The target is a PqqD family protein from unclassified Candidatus Tectomicrobia: MSDPDREKPRTRGEVLCREVDDGFILYDPLTEKVHSLNSSAAYVWDCLDGRLSLAEIAESMQAFPGAGGRDLLRDVLDAVEGFRREGLLLPPDGEAAQRPG

The starting antibody Fv (chains numbered sequentially, with H: and L: marking heavy and light residues and target residues unprefixed): VH: QVQLQQPGAELVKPGTSMKLSCKASGYTFTSGYIHWVKQRPGQGLEWIGMIRPDTGFIKYNENFKSKATLTVDKSSSTAYMQFSSLTSEDSAVYYCVREEFEPKGFIYWLDYWGQGTTLTVSS VL: DIVLTQSPASLAVSLGQRATISCRASESVTYRGDIFMHWYQQKPGQPPKLLIFRGSNLNSGIPVRFSGSGSRTDFTLTINPVEADDVATYYCHQNYDSPETFGSGTKLEIK

Backbone model:
Amino acid sequence: MSDPDREKPRTRGEVLCREVDDGFILYDPLTEKVHSLNSSAAYVWDCLDGRLSLAEIAESMQAFPGAGGRDLLRDVLDAVEGFRREGLLLPPDGEAAQRPG
Amino acid sequence: QVQLQQPGAELVKPGTSMKLSCKASGYTFTSGYIHWVKQRPGQGLEWIGMIRPDTGFIKYNENFKSKATLTVDKSSSTAYMQFSSLTSEDSAVYYCVREEFEPKGFIYWLDYWGQGTTLTVSS
Amino acid sequence: DIVLTQSPASLAVSLGQRATISCRASESVTYRGDIFMHWYQQKPGQPPKLLIFRGSNLNSGIPVRFSGSGSRTDFTLTINPVEADDVATYYCHQNYDSPETFGSGTKLEIK
């Protein structure tokens, strides 16, 4: 379980993010997979630069449409876990990288 | 198959407290919010609030904040709405509703509704 | 609070014809392509049932004769062709901002 006040995830640099007609896509050249994101997921993706904790990202989203009044930290954690399951993030400090399947 | 089981009807006296139940099955109870919605006879729908089952986090419609208390029991996969001091204005059908949401995002919609509990507050 | 104004309040349509139901939001419920407007059908004695989510996405099991369109403040639910099973009240719903709100409903009848 990640520590939302301490862990500062970072995206893999080779993953490409592009705006499309109704959202965003991520292209992962390692797996050759395309991942669709809505604008809120793309916002989270854009914040994963290794400098912001998950709690800080959640705090920055309070004014985001549809987010007001929800438990934003849990939602950010769930989005990041999704990215991690797809192998789109750099591994946490001290762990070896694994190729997503 | 997804189910949200609610008692069909409850008859109570004014001034009492009442707890409505909503037992979930057929999906992971902690995966999304449970919403509550009021519908008075022949009238539209009013959103009461929502609760996140895994944390107990709650957001209320301000109009219902002094009237209703939302809780969950994760061990029984049951959501509850408790009324303070009932009046005839509280007579309505009350729905519990499951949300579905976009993975990796914060966009959701109300995809499954319980059958509703008809609450009648009468002396 | 975002007010959703539905029109008409009631609508009588012949079998096989097109029904068009409008929902206007008091402020935009669209953000960068994401639409926070949803449509429900409520038949007498039943709970509401989700028809359309995020403006135009058809919920699983809903006939393709139901469609949604619109953006920002102006949204439309279209039923084409209308069938006898469509006698119901239709509600729009926004969750762009808290509190979530519903339209006052549009009753559809067969004439």

All structures and binding effects here are computed, not measured, and may be mistaken.

## Variant 1

H:K59 rests on G69, H:G105 grazes N38 and A41, and L:Y96 contacts P65 and G66. Say we engineer in H:K59T, H:G105S and L:Y96L. Gain, loss, or no real change?

Result: No real predicted change, so the parent sequence, our best so far, stays. H:T59 and H:S105 add hydrogen bonds to G69 and N38, perhaps offsetting the backbone bond to G66 that L:L96 loses.

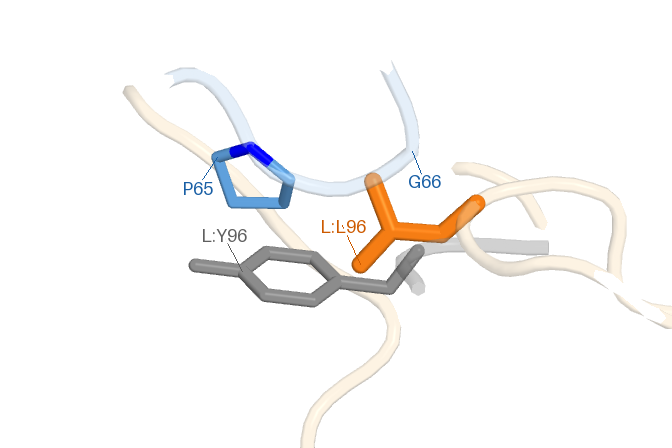
L:Y96L beside P65 and G66, with the old side chain gray, the new orange and target residues blue. Only one of the repeated predictions is pictured each time, with dashes for its possible hydrogen bonds; the text counts only contacts that most of the models share.

## Variant 2

H:D54 brushes R74, L:Y31 lies against F64 and P65, and L:R32 skims E19, F24 and S39. What should we expect from H:D54S, L:Y31E and L:R32A?

Result: Greatly diminished predicted binding, with no reliable pose. Glutamate probably suits the nonpolar F64–P65 patch poorly.

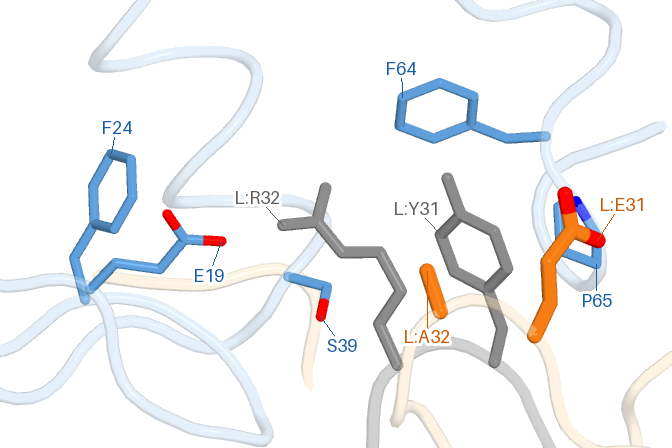
L:Y31E and L:R32A near F24, S39, F64 and P65.

## Variant 3

H:F57 covers G69 through D71, while H:F106 nestles among S40, V44, M61 and D75. True or false: H:F57Y with H:F106L would outperform the parent sequence?

Result: False, it is predicted to fall far behind, without a convincing pose. Leucine may underfill the space beside V44 and M61.

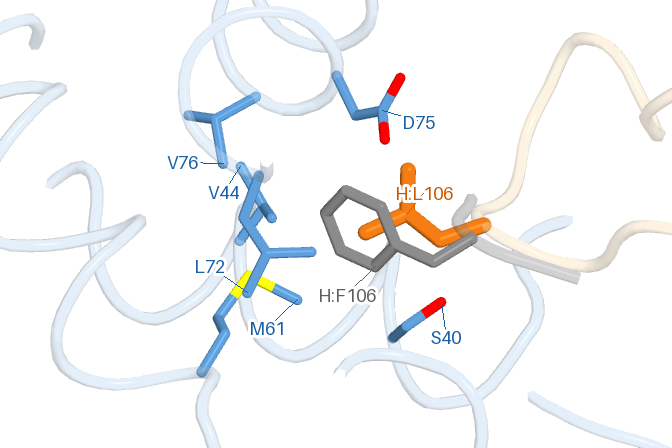
H:F106L among S40, V44, M61 and D75.

## Variant 4

H:Y33 contacts R70 and D71's backbone, H:R52 forms salt bridges with D71, D75 and D78, and L:Y31 meets F64 and P65. Which label fits H:Y33W, H:R52K and L:Y31L: beneficial, detrimental, or neutral?

Result: Strongly detrimental in the model, leaving no clear pose. Lysine may not span the aspartates as arginine does, though either tyrosine swap could also be responsible.

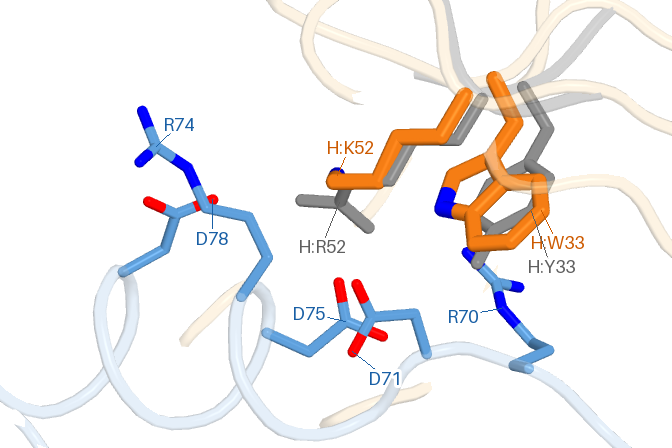
H:R52K and H:Y33W near R70, D71, D75 and D78.

## Variant 5

H:K59 touches G69, L:F36 covers P65 and G66, and L:N95 grazes G66. Could you say whether H:K59R, L:F36V and L:N95S are likely to hurt?

Result: Yes, predicted binding suffers badly, and the pose is uncertain. Valine may be too short to reach P65.

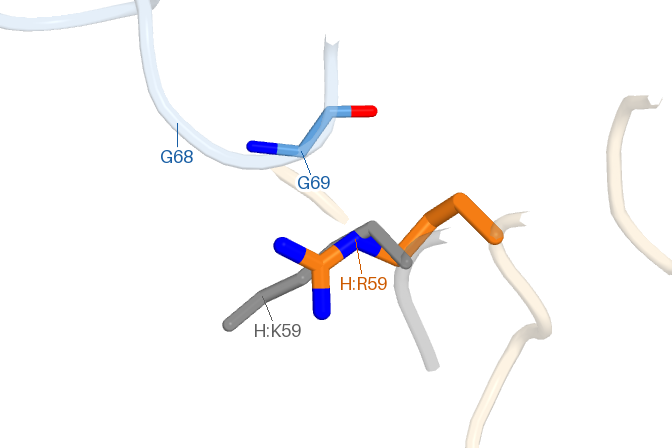
H:K59R beside G68 and G69.

## Variant 6

H:K104 leans on L37, H:F106 sits against V44 and M61, and L:N95 brushes G66. Are H:K104P, H:F106S and L:N95S together an improvement or a regression?

Result: A large predicted regression, with no dependable pose. Small, polar serine probably cannot replace phenylalanine's hydrophobic packing.

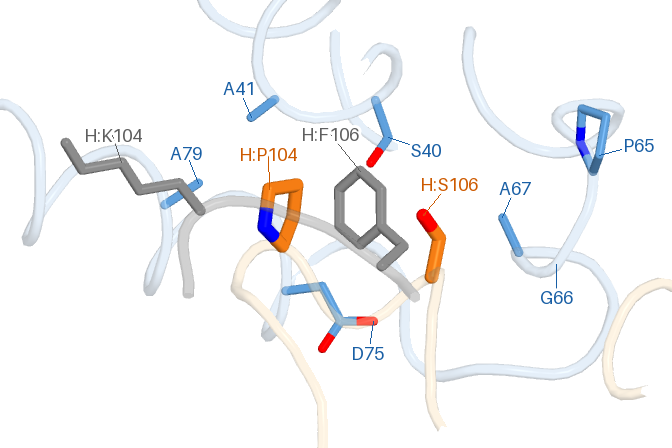
H:K104P and H:F106S, overlaid on the parent's pose, near S40, A41, D75 and A79.

## Variant 7

H:Y33 hydrogen-bonds to D71's backbone, and L:Y96 contacts P65 and G66. Suppose we introduce H:Y33F and L:Y96N. Gain, loss, or no real change?

Result: A large predicted loss, and no trustworthy pose. Removing the H:Y33 hydroxyl probably costs the D71 bond, and asparagine may cover P65 poorly.

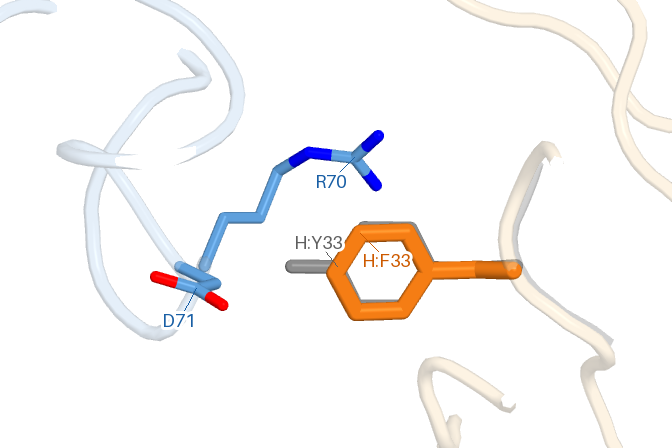
H:Y33F, overlaid on the parent's pose, beside R70 and D71.

## Variant 8

H:Y33 also lies along R70, whereas H:E102 has no lasting target contact. What is the expected outcome of H:Y33E with H:E102N?

Result: Much weaker predicted binding, without a settled pose. An opposite charge near R70 apparently cannot substitute for tyrosine's ring and hydroxyl.

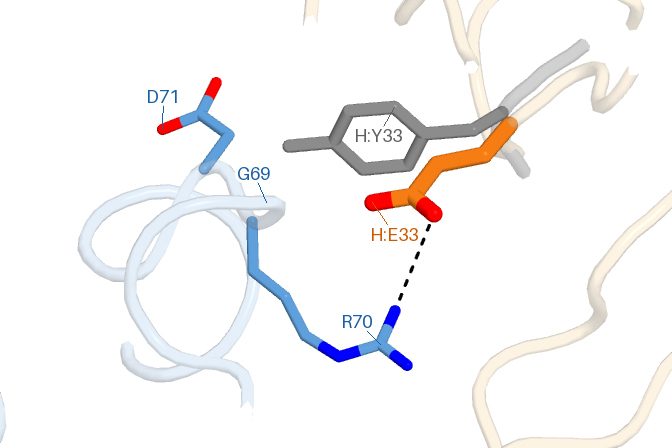
H:Y33E near G69, R70 and D71.

## Variant 9

H:R52 pairs with D71, D75 and D78, and L:Y96 rests on P65. True or false: H:R52D with L:Y96N would beat the parent sequence?

Result: False, it is predicted to do far worse, with no reliable placement. The acidic cluster probably repels aspartate, although L:Y96N may contribute.

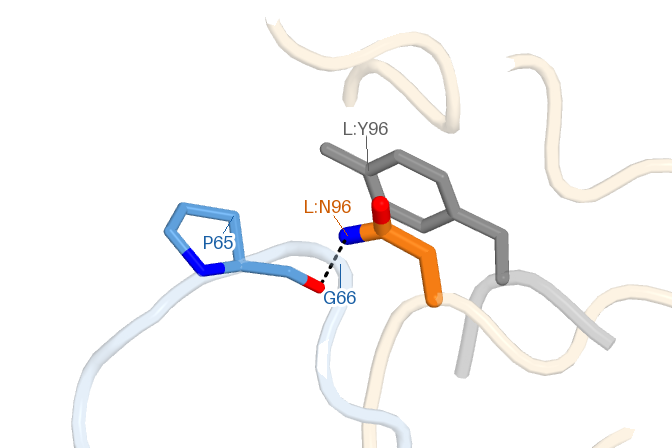
L:Y96N beside P65 and G66.

## Variant 10

H:F57 covers G69 through D71, H:F106 meets V44 and M61, and L:R32 skims E19, F24 and S39. Is the combination H:F57I, H:F106Y and L:R32Q beneficial, detrimental, or neutral?

Result: Highly detrimental by prediction, with the pose unresolved. The nonpolar surroundings of H:F106 may not accommodate a hydroxyl.

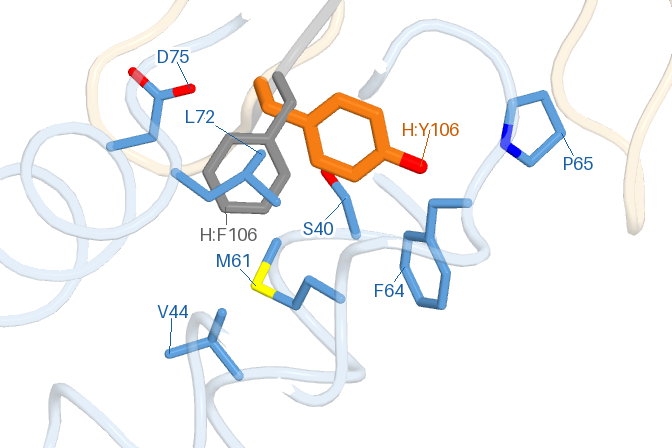
H:F106Y among S40, V44, M61 and D75.

## Variant 11

H:Y33 holds R70 and D71, H:K104 touches L37, and L:Y96 meets P65 and G66. Would you expect H:Y33F, H:K104R and L:Y96F to hurt?

Result: Yes, severely in the model, which finds no convincing pose. These swaps are conservative, but H:Y33F recurs from variant 7, again suggesting that its hydroxyl matters.

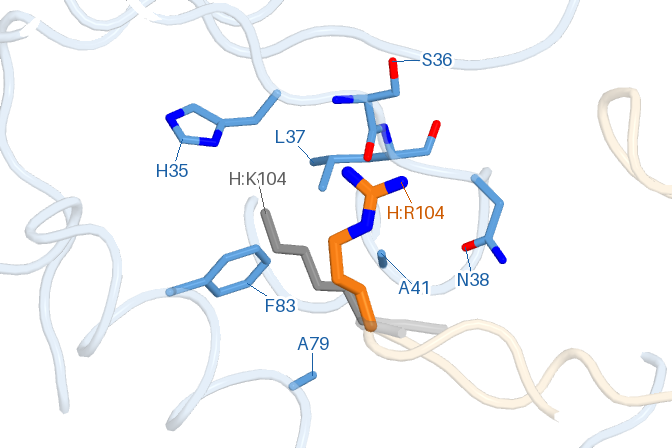
H:K104R, overlaid on the parent's pose, near L37, N38 and F83.

## Variant 12

H:F57 lies across G69 through D71, and H:Y108 presses against R70. Is H:F57N with H:Y108D an improvement or a regression?

Result: A large predicted improvement, and both swaps enter the parent sequence. The pose shifts: H:N57 hydrogen-bonds to D71's backbone, H:D108 to N38, and H:Y33 to D75. Trading bulky rings for smaller polar groups may allow a better fit, though neither swap can be credited alone.

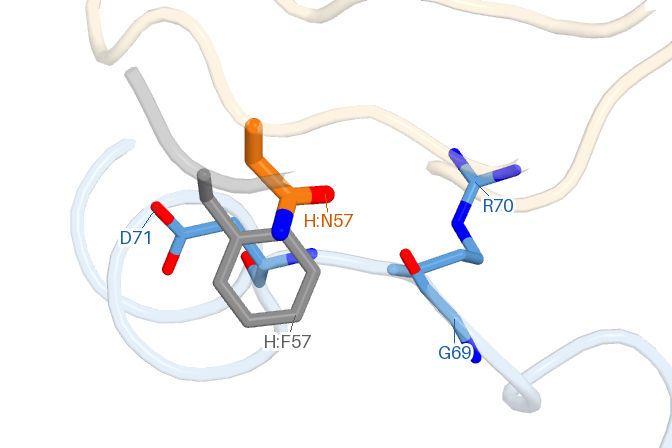
H:F57N beside G69, R70 and D71.

## Variant 13

H:Y33 now engages R70, D71 and D75, H:K59 touches G69, and L:F36 rests on P65. Say we make H:Y33N, H:K59E and L:F36W. Gain, loss, or no real change?

Result: A steep predicted loss, with no clear pose. Asparagine probably lacks tyrosine's reach, and tryptophan may crowd P65.

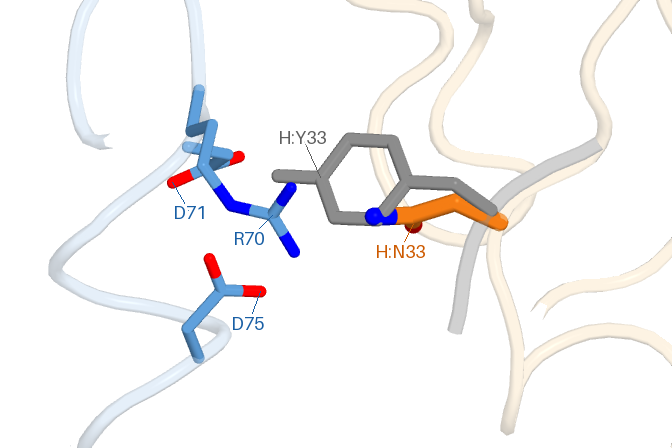
H:Y33N, overlaid on the parent's pose, near R70, D71 and D75.

## Variant 14

H:T55 hydrogen-bonds to D71 and touches R74, H:G105 grazes N38, S40 and A41, and L:R32 now lacks a steady partner. What should H:T55S, H:G105M and L:R32P do?

Result: Predicted binding improves, and all three join the parent sequence. H:S55 keeps the D71 bond, H:M105 lies along S36, L37 and N38, and L:P32 brushes F24 and S39. Nearby, H:F101 gains contact with D78 and A79, while H:K104 leaves G82 and F83. Methionine plausibly helps by covering surface that glycine cannot.

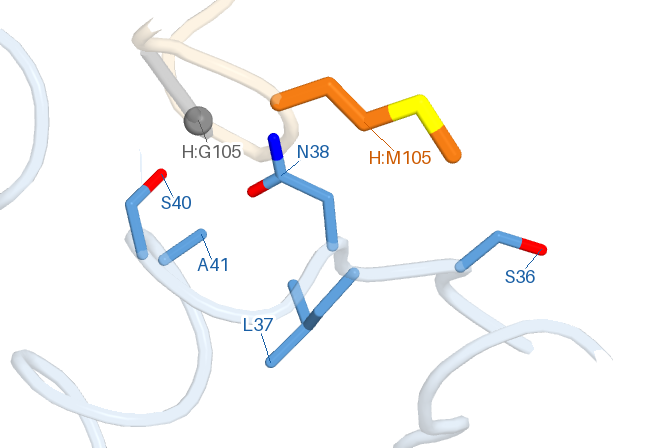
H:G105M near S36, L37 and N38.

## Variant 15

H:Y33 engages R70, D71 and D75, H:I107 fits among S40, F64, G66 and R70, and L:F36 meets P65. True or false: H:Y33W, H:I107V and L:F36D would outperform the parent sequence?

Result: False, predicted binding is far poorer and the pose uncertain. Tryptophan lacks tyrosine's hydroxyl, and the other swaps probably strip away nonpolar packing.

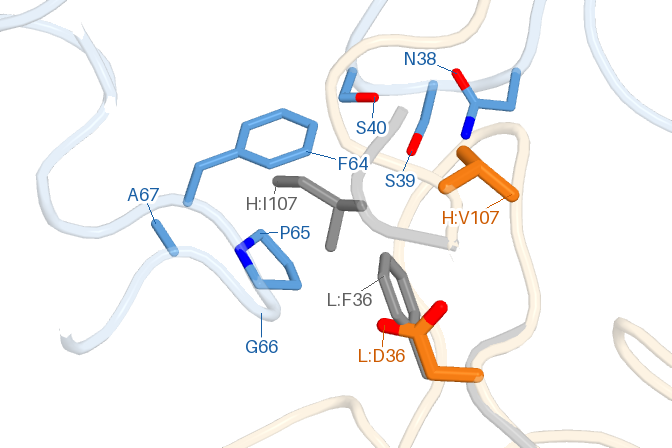
H:I107V and L:F36D, overlaid on the parent's pose, near S40, F64, P65 and G66.

## Variant 16

H:I107 contacts S40, F64, G66 and R70, L:P32 skims F24 and S39, and L:R54 forms a salt bridge with D22. How would you label H:I107Y, L:P32Y and L:R54Y: beneficial, detrimental, or neutral?

Result: Detrimental to predicted binding. L:Y32 settles against S39, but H:Y107 only grazes N38, L:Y54 loses D22, and H:R52 loses its bridge to D78. Tyrosine may be too bulky for isoleucine's niche.

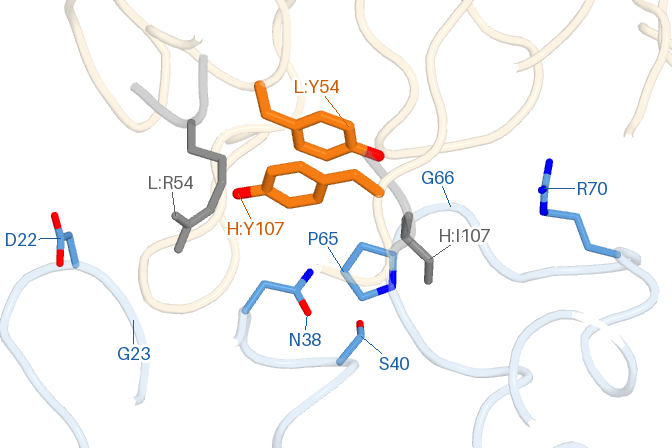
H:I107Y and L:R54Y near D22, N38, S40 and R70.

## Variant 17

H:F101 touches D75, D78 and A79. H:K104 contacts the target's H35, L37 and N38 and pairs with E86, while L:E100 has no stable contact. Could you tell whether H:F101Y, H:K104P and L:E100Q are likely to hurt?

Result: No, they are predicted to help, and all are kept. H:Y101 hydrogen-bonds to D75 and D78, and H:P104 nestles against A41, A79 and F83. These contacts seem to outweigh losing the lysine's partners and the H:Y33 bond to D75. L:Q100 makes no contact that explains the gain. Proline's acceptance here suggests the other swaps drove variant 6's loss, though the parent sequence differs.

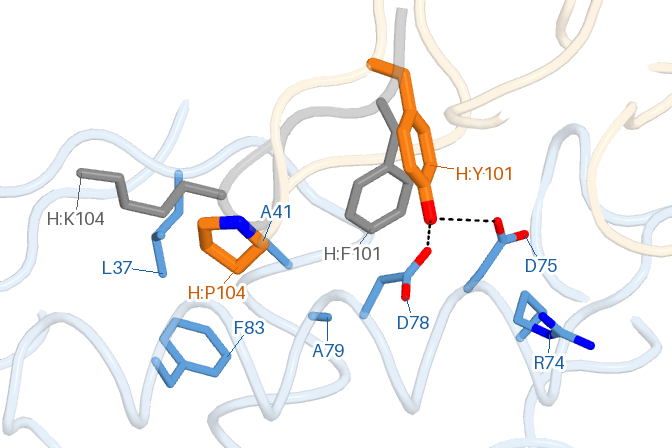
H:K104P and H:F101Y near A41, D75, D78, A79 and F83.

## What the target wants

Variant 17 is the best overall, predicted to bind far better than the start. It carries H:T55S, H:F57N, H:F101Y, H:K104P, H:G105M, H:Y108D, L:R32P and L:E100Q.

Its sequence: VH: QVQLQQPGAELVKPGTSMKLSCKASGYTFTSGYIHWVKQRPGQGLEWIGMIRPDSGNIKYNENFKSKATLTVDKSSSTAYMQFSSLTSEDSAVYYCVREEYEPPMFIDWLDYWGQGTTLTVSS VL: DIVLTQSPASLAVSLGQRATISCRASESVTYPGDIFMHWYQQKPGQPPKLLIFRGSNLNSGIPVRFSGSGSRTDFTLTINPVEADDVATYYCHQNYDSPQTFGSGTKLEIK

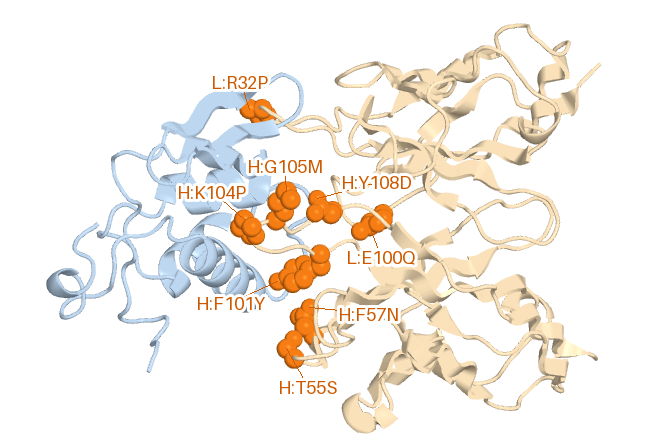
The final complex, with the target pale blue, the binder pale orange and changed side chains as orange spheres.

The predictions favor keeping tyrosine at H:33 against R70 and D71, arginine at H:52 facing D75 and D78, and phenylalanine at H:106 beside V44 and M61. The F64–P65 loop appears to prefer isoleucine at H:107, tyrosine at L:31 and phenylalanine at L:36.

Around that core, they favor small hydrogen-bonding side chains at H:55, H:57 and H:108, tyrosine at H:101 for the acidic helix, and nonpolar proline and methionine at H:104 and H:105.

They argue against acidic residues facing the aspartate cluster or P65, a bulky ring at H:107, and even conservative swaps at H:Y33 or H:F106. Because every variant combines swaps, each single-position preference remains an inference.